# Reading a binder interface on CB1 cannabinoid receptor-interacting protein 1

The binder covers a patch of strands and loops on CB1 cannabinoid receptor-interacting protein 1 from Caenorhabditis. This surface combines the start of the target chain with aromatic, aliphatic and acidic side chains.

Target sequence: MTKYAFTVELAVKEFDSGDPLAFKMDGHRFDGALRTLKWSADQTYSVKVTTKPATEVTRINVNGNDLEVTKEKIGVFSGNWNTAGAEISKRGTRHPLIFLVNFAPEGQMKAEFQSKIYSKNDSHAVWGHKMNSVEFKCSGDDDGYVKIVDESYK

The 64-residue starting minibinder: NELGLSKEEIKELENQYAFGKNYFRKKGLDIKKVTEKQLDEFVELTQIDKEAFKKFYKLMQKKQ

Backbone model:
């Protein structure tokens, strides 16, 4: 059994403006993760996945939605996620939002982000800390299992 | 050490070798027996440092 490490950098930006996602540090009010990502409904987000060592990305799924994957260059893949029709989060709540990233020929990274979805016109969606990217340190093995062993918000 | 590299650089090369071992295994190949062309292809596809990795690879071959 051979284990190996690699990194996956995830960057999410509003497609038109290029602005990064905002997040708030409200983990003390909830069980679980320290951070809550803030999303707008009826918005298009550009999702960029960068790997080192470089590897092929075959699937990007966000909140159950498969994105059309584009290879930007070796080790850099992207897709766009349109949040049209997304359910607006109730006041005082948050929920997990799952990213799945598949690699060729096998392997899947699953990243869970506690999230809140705001209406398109709610300016609170952009208030808070900015997430320029998240770097995941991943461990893979001979069976194709991948797990996240560390993360760093940048 | 034999390569004149820091502890961190050696650890990174060891990881790249493990990554390569898995890469070749998925293709039905033993990393210890691949051709230089196959090794060059691996380096190009993964975008790792060719000179450093190939020097490390040759050292690993001698240890066998």

The binder's first helix lies along target T2, Y4, A5 and P53 and reaches P105, E106 and D142. Its second helix and the following loop meet target P53, A54 and I74.

All structures and outcomes here come from computation, not experiment. Every mutation is in the binder, and each candidate is made from and compared with the current lead, initially the starting design.

## Candidate 1

Do N22R and L45T together make the binder less effective?

Prediction: No, about equally effective, so the lead stands. In the first helix, R22 keeps asparagine's hydrogen bond to target Y4, adds a salt bridge to target E106 and bonds to the target's D141 backbone. Binder R25 loses its bond to the target's D142 backbone, possibly offsetting this. Position 45, in the second helix, only grazes the target with either residue.

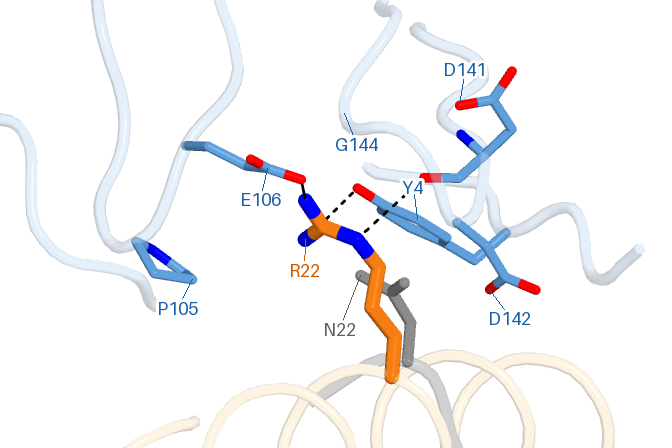
N22R near target Y4, E106, D141 and D142, with the old side chain gray, the new one orange and target residues blue. The close-ups each come from a single predicted structure, whose polar contacts are dashed; only those that persist from model to model count as bonds in the text.

## Candidate 2

Is the F19P variant going to bind the target worse?

Prediction: Yes, far worse. F19, in the first helix, nestles against target Y4, F6 and P53, whereas the variant cannot be placed reliably. Proline removes the aromatic ring and probably disturbs the helix too.

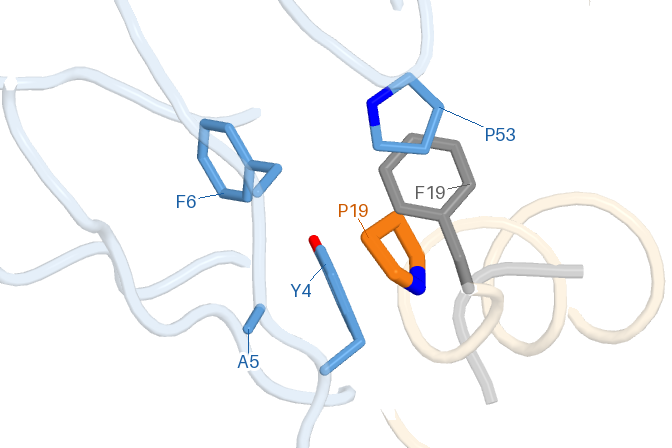
F19P laid onto the earlier pose, beside target Y4, F6 and P53.

## Candidate 3

Is N22W a gain, a loss or neutral for binding?

Prediction: A loss. Tryptophan touches target Y4 and P105 and hydrogen-bonds to target E106. However, the bond to Y4 disappears, as does binder R25's bond to the target's D142 backbone. The bulky ring may fit this polar corner poorly.

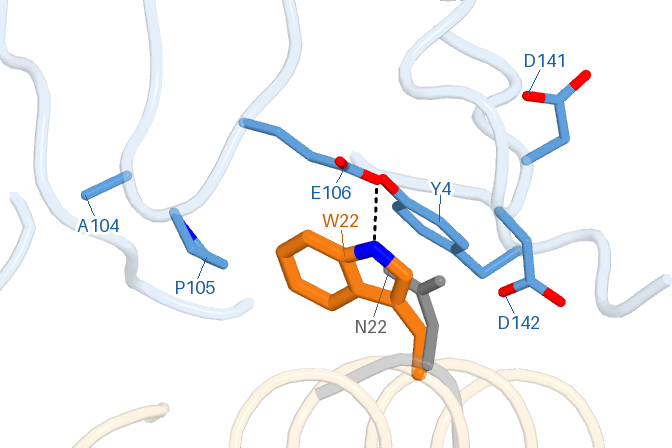
N22W among target Y4, P105, E106 and D142.

## Candidate 4

Does N15K improve binding?

Prediction: No, it makes binding worse. N15, in the first helix, rests against target A5 and hydrogen-bonds to its backbone; with lysine, the binder's position is uncertain. A short amide plausibly suits this strand better than a long, charged chain.

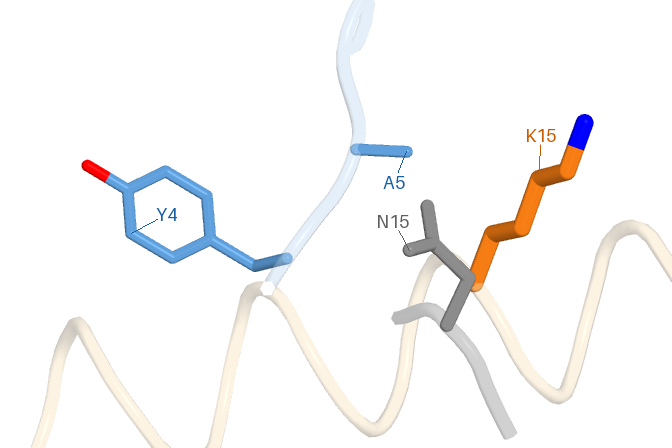
N15K beside target Y4 and A5.

## Candidate 5

Does F19A render the binder less effective?

Prediction: Yes, much less effective, and no dependable complex emerges. Alanine favors helices, so the likely cause is losing the ring that lay against target Y4, F6 and P53.

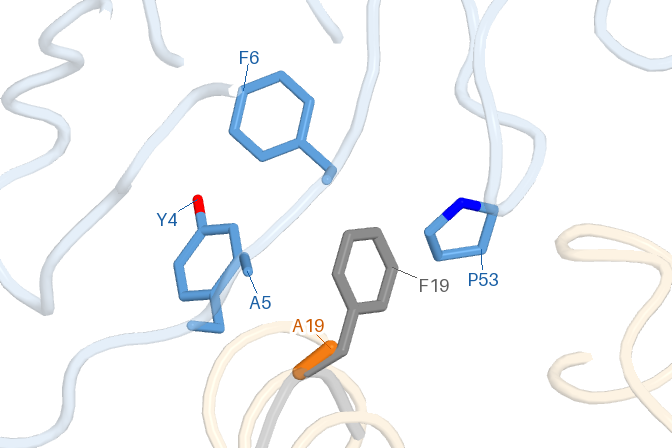
F19A facing target Y4, F6 and P53.

## Candidate 6

Will the T46V variant bind worse?

Prediction: Yes, worse, with an uncertain binding mode. T46, in the second helix, touches target P53 and makes a backbone-to-backbone hydrogen bond with target A54. Valine is similar in shape and could make that bond too, so the contacts leave the loss unexplained.

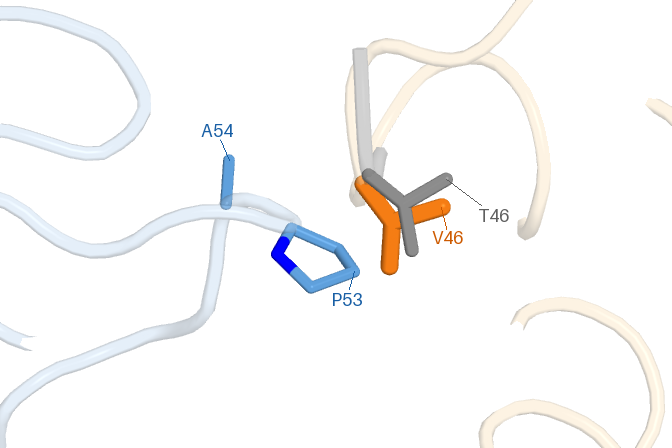
T46V next to target P53 and A54.

## Candidate 7

How would you label F19V: gain, loss or neutral?

Prediction: Loss. Valine still touches target Y4 but no longer reaches F6 or P53. Being hydrophobic is apparently not enough without phenylalanine's reach.

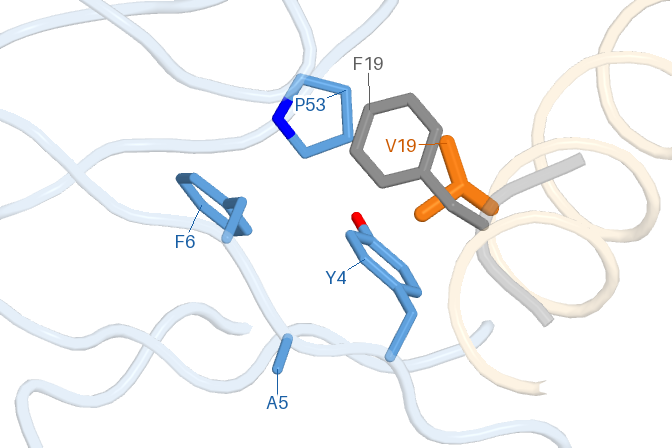
F19V with target Y4, F6 and P53.

## Candidate 8

Does N22S strengthen binding?

Prediction: Yes, and it becomes the current lead. Serine stays against target Y4 but hydrogen-bonds to target D142 instead. Binder K26, a helical turn away, gives up its salt bridge to target E106, meets D142, and bonds to Y4 and the D141 backbone. Binder R25 loses its bond to the target's D142 backbone. The smaller residue may give K26 room to settle.

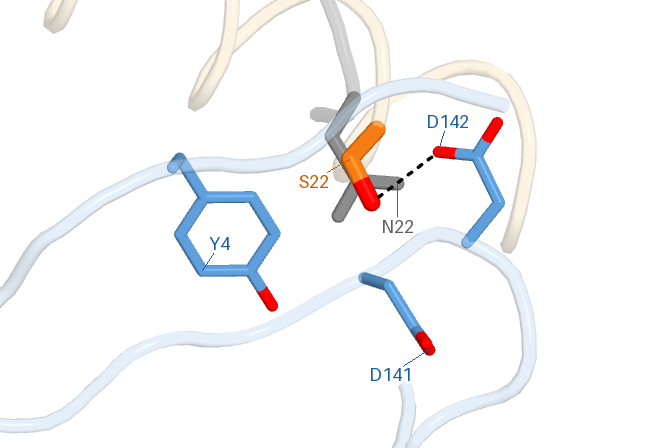
N22S near target Y4, D141 and D142.

## Candidate 9

Do N15S and Q47G together leave the binder less effective?

Prediction: Yes, far less effective, with no trustworthy placement. Serine may be too short for N15's bond to the target's A5 backbone. Glycine removes the loop side chain that covered target A54 and I74. Either or both could be responsible.

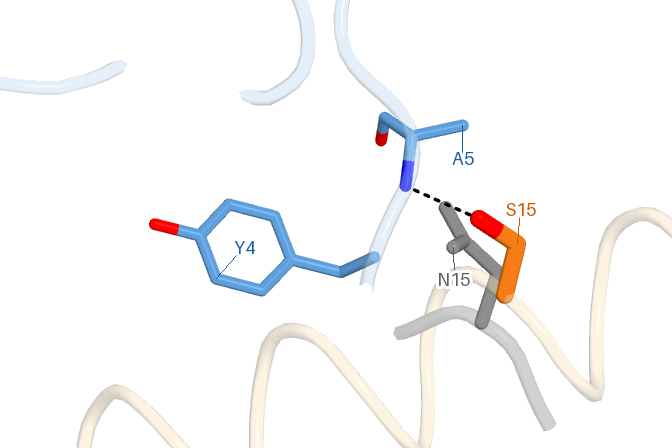
N15S alongside target Y4 and A5.

## Candidate 10

Is the Q16Y variant going to bind worse?

Prediction: Yes, far worse. Q16, in the first helix, has no consistent target contact. Tyrosine reaches target P53, but binder I48 loses P53 and binder Q47 loses target A54. The new ring seems to displace the binder's own loop.

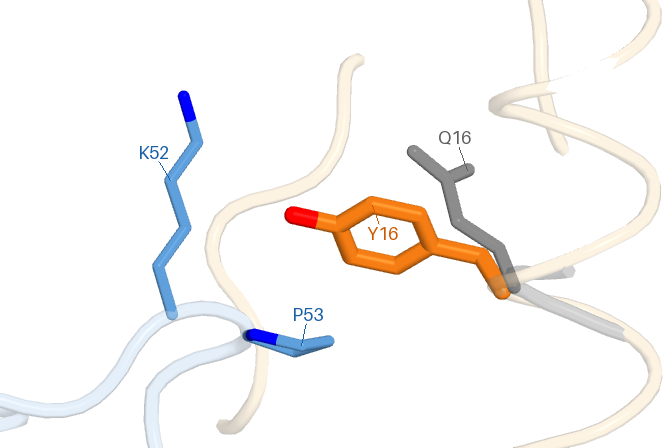
Q16Y near target K52 and P53.

## Candidate 11

Does F19W count as a gain, a loss or neutral?

Prediction: A large loss. In the current lead, F19 touches target Y4 and P53; tryptophan keeps both and adds F6. These contacts do not explain the drop, though the larger ring may strain the fit.

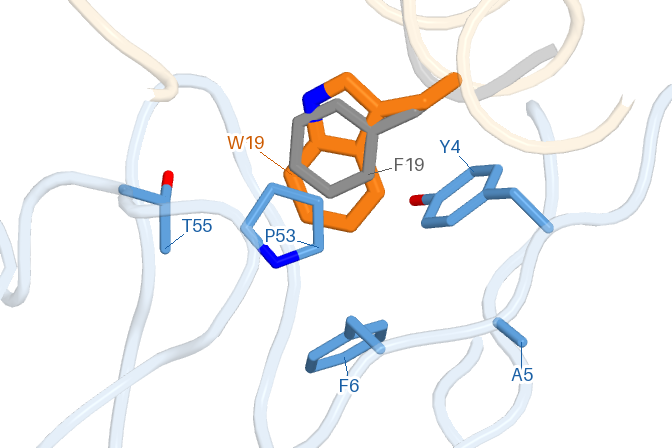
F19W among target Y4, F6, P53 and T55.

## Candidate 12

Does L45E improve binding to the target?

Prediction: Yes, and this lead now carries N22S and L45E. L45 had been lying against target E56, while glutamate only brushes target A54 and I74. Elsewhere, binder K26 regains its salt bridge to target E106. Glutamate makes no strong contact itself, so the benefit may be indirect.

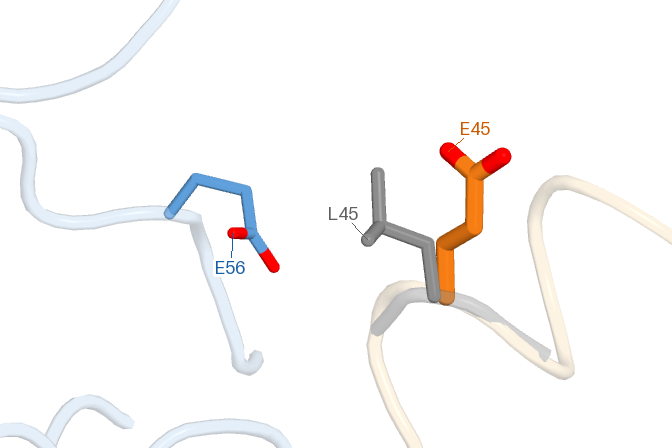
L45E beside target E56.

## Candidate 13

Does the reversion S22N make the binder less effective?

Prediction: No, about equally effective, so S22 stays. Asparagine hydrogen-bonds to target Y4 in place of D142. Binder K26 loses its links to Y4 and E106, while binder R25 pairs with E106 and binder F19 regains target F6. With E45 present, the two arrangements appear comparable.

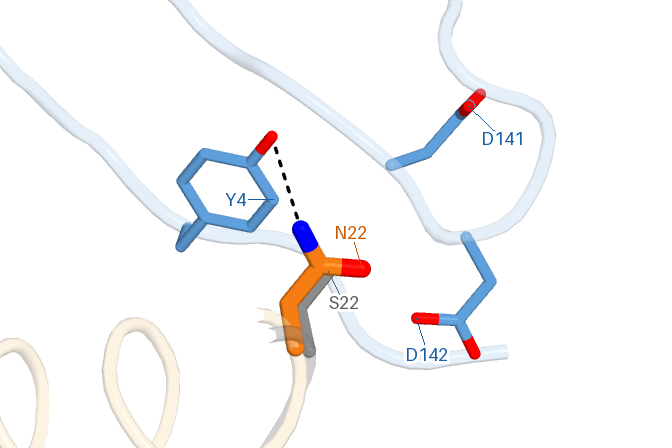
S22N near target Y4, D141 and D142.

## Candidate 14

Will the variant with A18L and Q47L bind worse?

Prediction: No, better, and both mutations join the lead. In the first helix, A18 only skims target T2, K3 and Y4, whereas leucine rests against T2. In the loop, L47 keeps glutamine's contacts with target A54 and I74, offering them a nonpolar partner. Better hydrophobic packing is plausible, but neither mutation is tested alone.

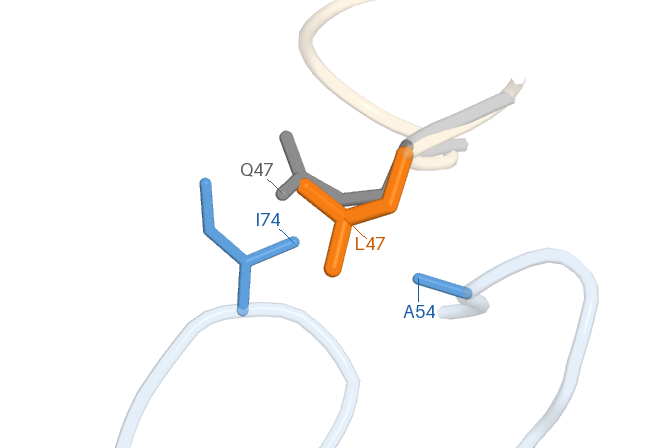
Q47L against target A54 and I74.

## Candidate 15

Are F19L and K26I together a gain, a loss or neutral?

Prediction: A large loss, and the binder's placement becomes unreliable. Leucine replaces the ring against target Y4 and P53. Isoleucine cannot supply K26's hydrogen bonds to target Y4 and the D141 backbone, or a positive charge near E106 and D142. The two effects cannot be separated.

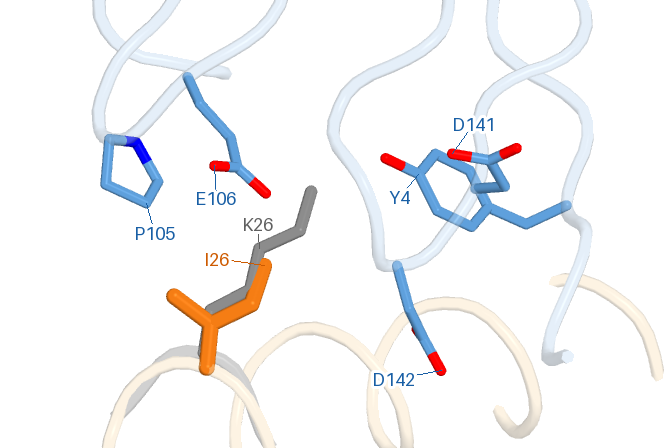
K26I laid onto the earlier pose, near target Y4, E106, D141 and D142.

## Candidate 16

Do N15W and I48Y together improve binding?

Prediction: No, they make it far worse, leaving no credible binding mode. Large rings replace the amide bonded to the target's A5 backbone and the loop isoleucine touching target P53. Crowding at either site could be the cause.

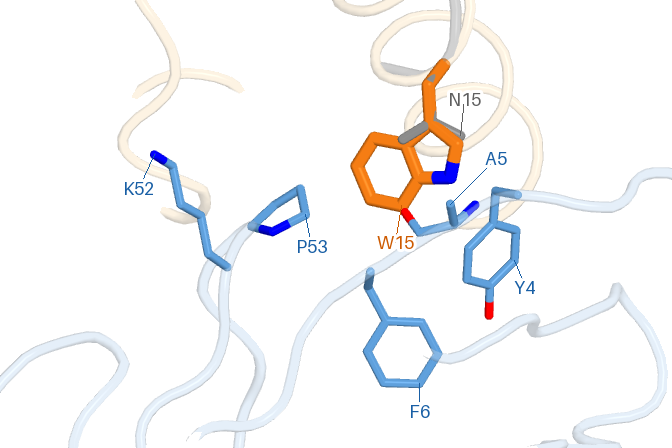
N15W laid onto the earlier pose, near target Y4, A5, F6 and P53.

## What the target wants

Candidate 14 is the best design overall, carrying A18L, N22S, L45E and Q47L. It is predicted to bind far better than the starting design, and its interface is modelled with confidence.

Final sequence: NELGLSKEEIKELENQYLFGKSYFRKKGLDIKKVTEKQLDEFVEETLIDKEAFKKFYKLMQKKQ

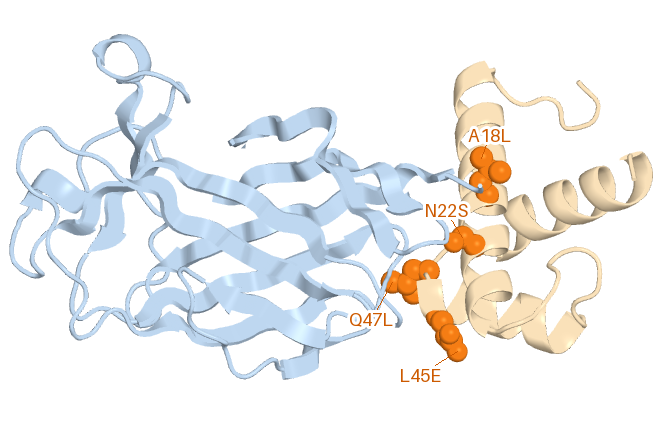
The final complex, with the target pale blue, the binder pale orange and side chains that differ from the start as orange spheres.

The predictions favor phenylalanine at binder position 19, against target Y4 and P53; smaller and larger replacements both fare worse. They also favor keeping binder N15 for the target's A5 backbone and binder T46 beside target A54.

At the target's acidic corner, they favor a small polar residue at binder position 22, either serine or, with E45 present, asparagine. Binder R25 pairs with target D142, and binder K26 bonds to target Y4 and the D141 backbone, though neither is mutated alone.

Binder L18 and L47 are favored as a pair, covering target T2, A54 and I74, while binder I48 holds target P53. Glutamate is preferred to leucine at peripheral binder position 45.

The predictions argue against proline at binder position 19 and bulky rings such as Y16, W19 and W22. Each of those rings touches something new on the target, yet weakens the modelled binding.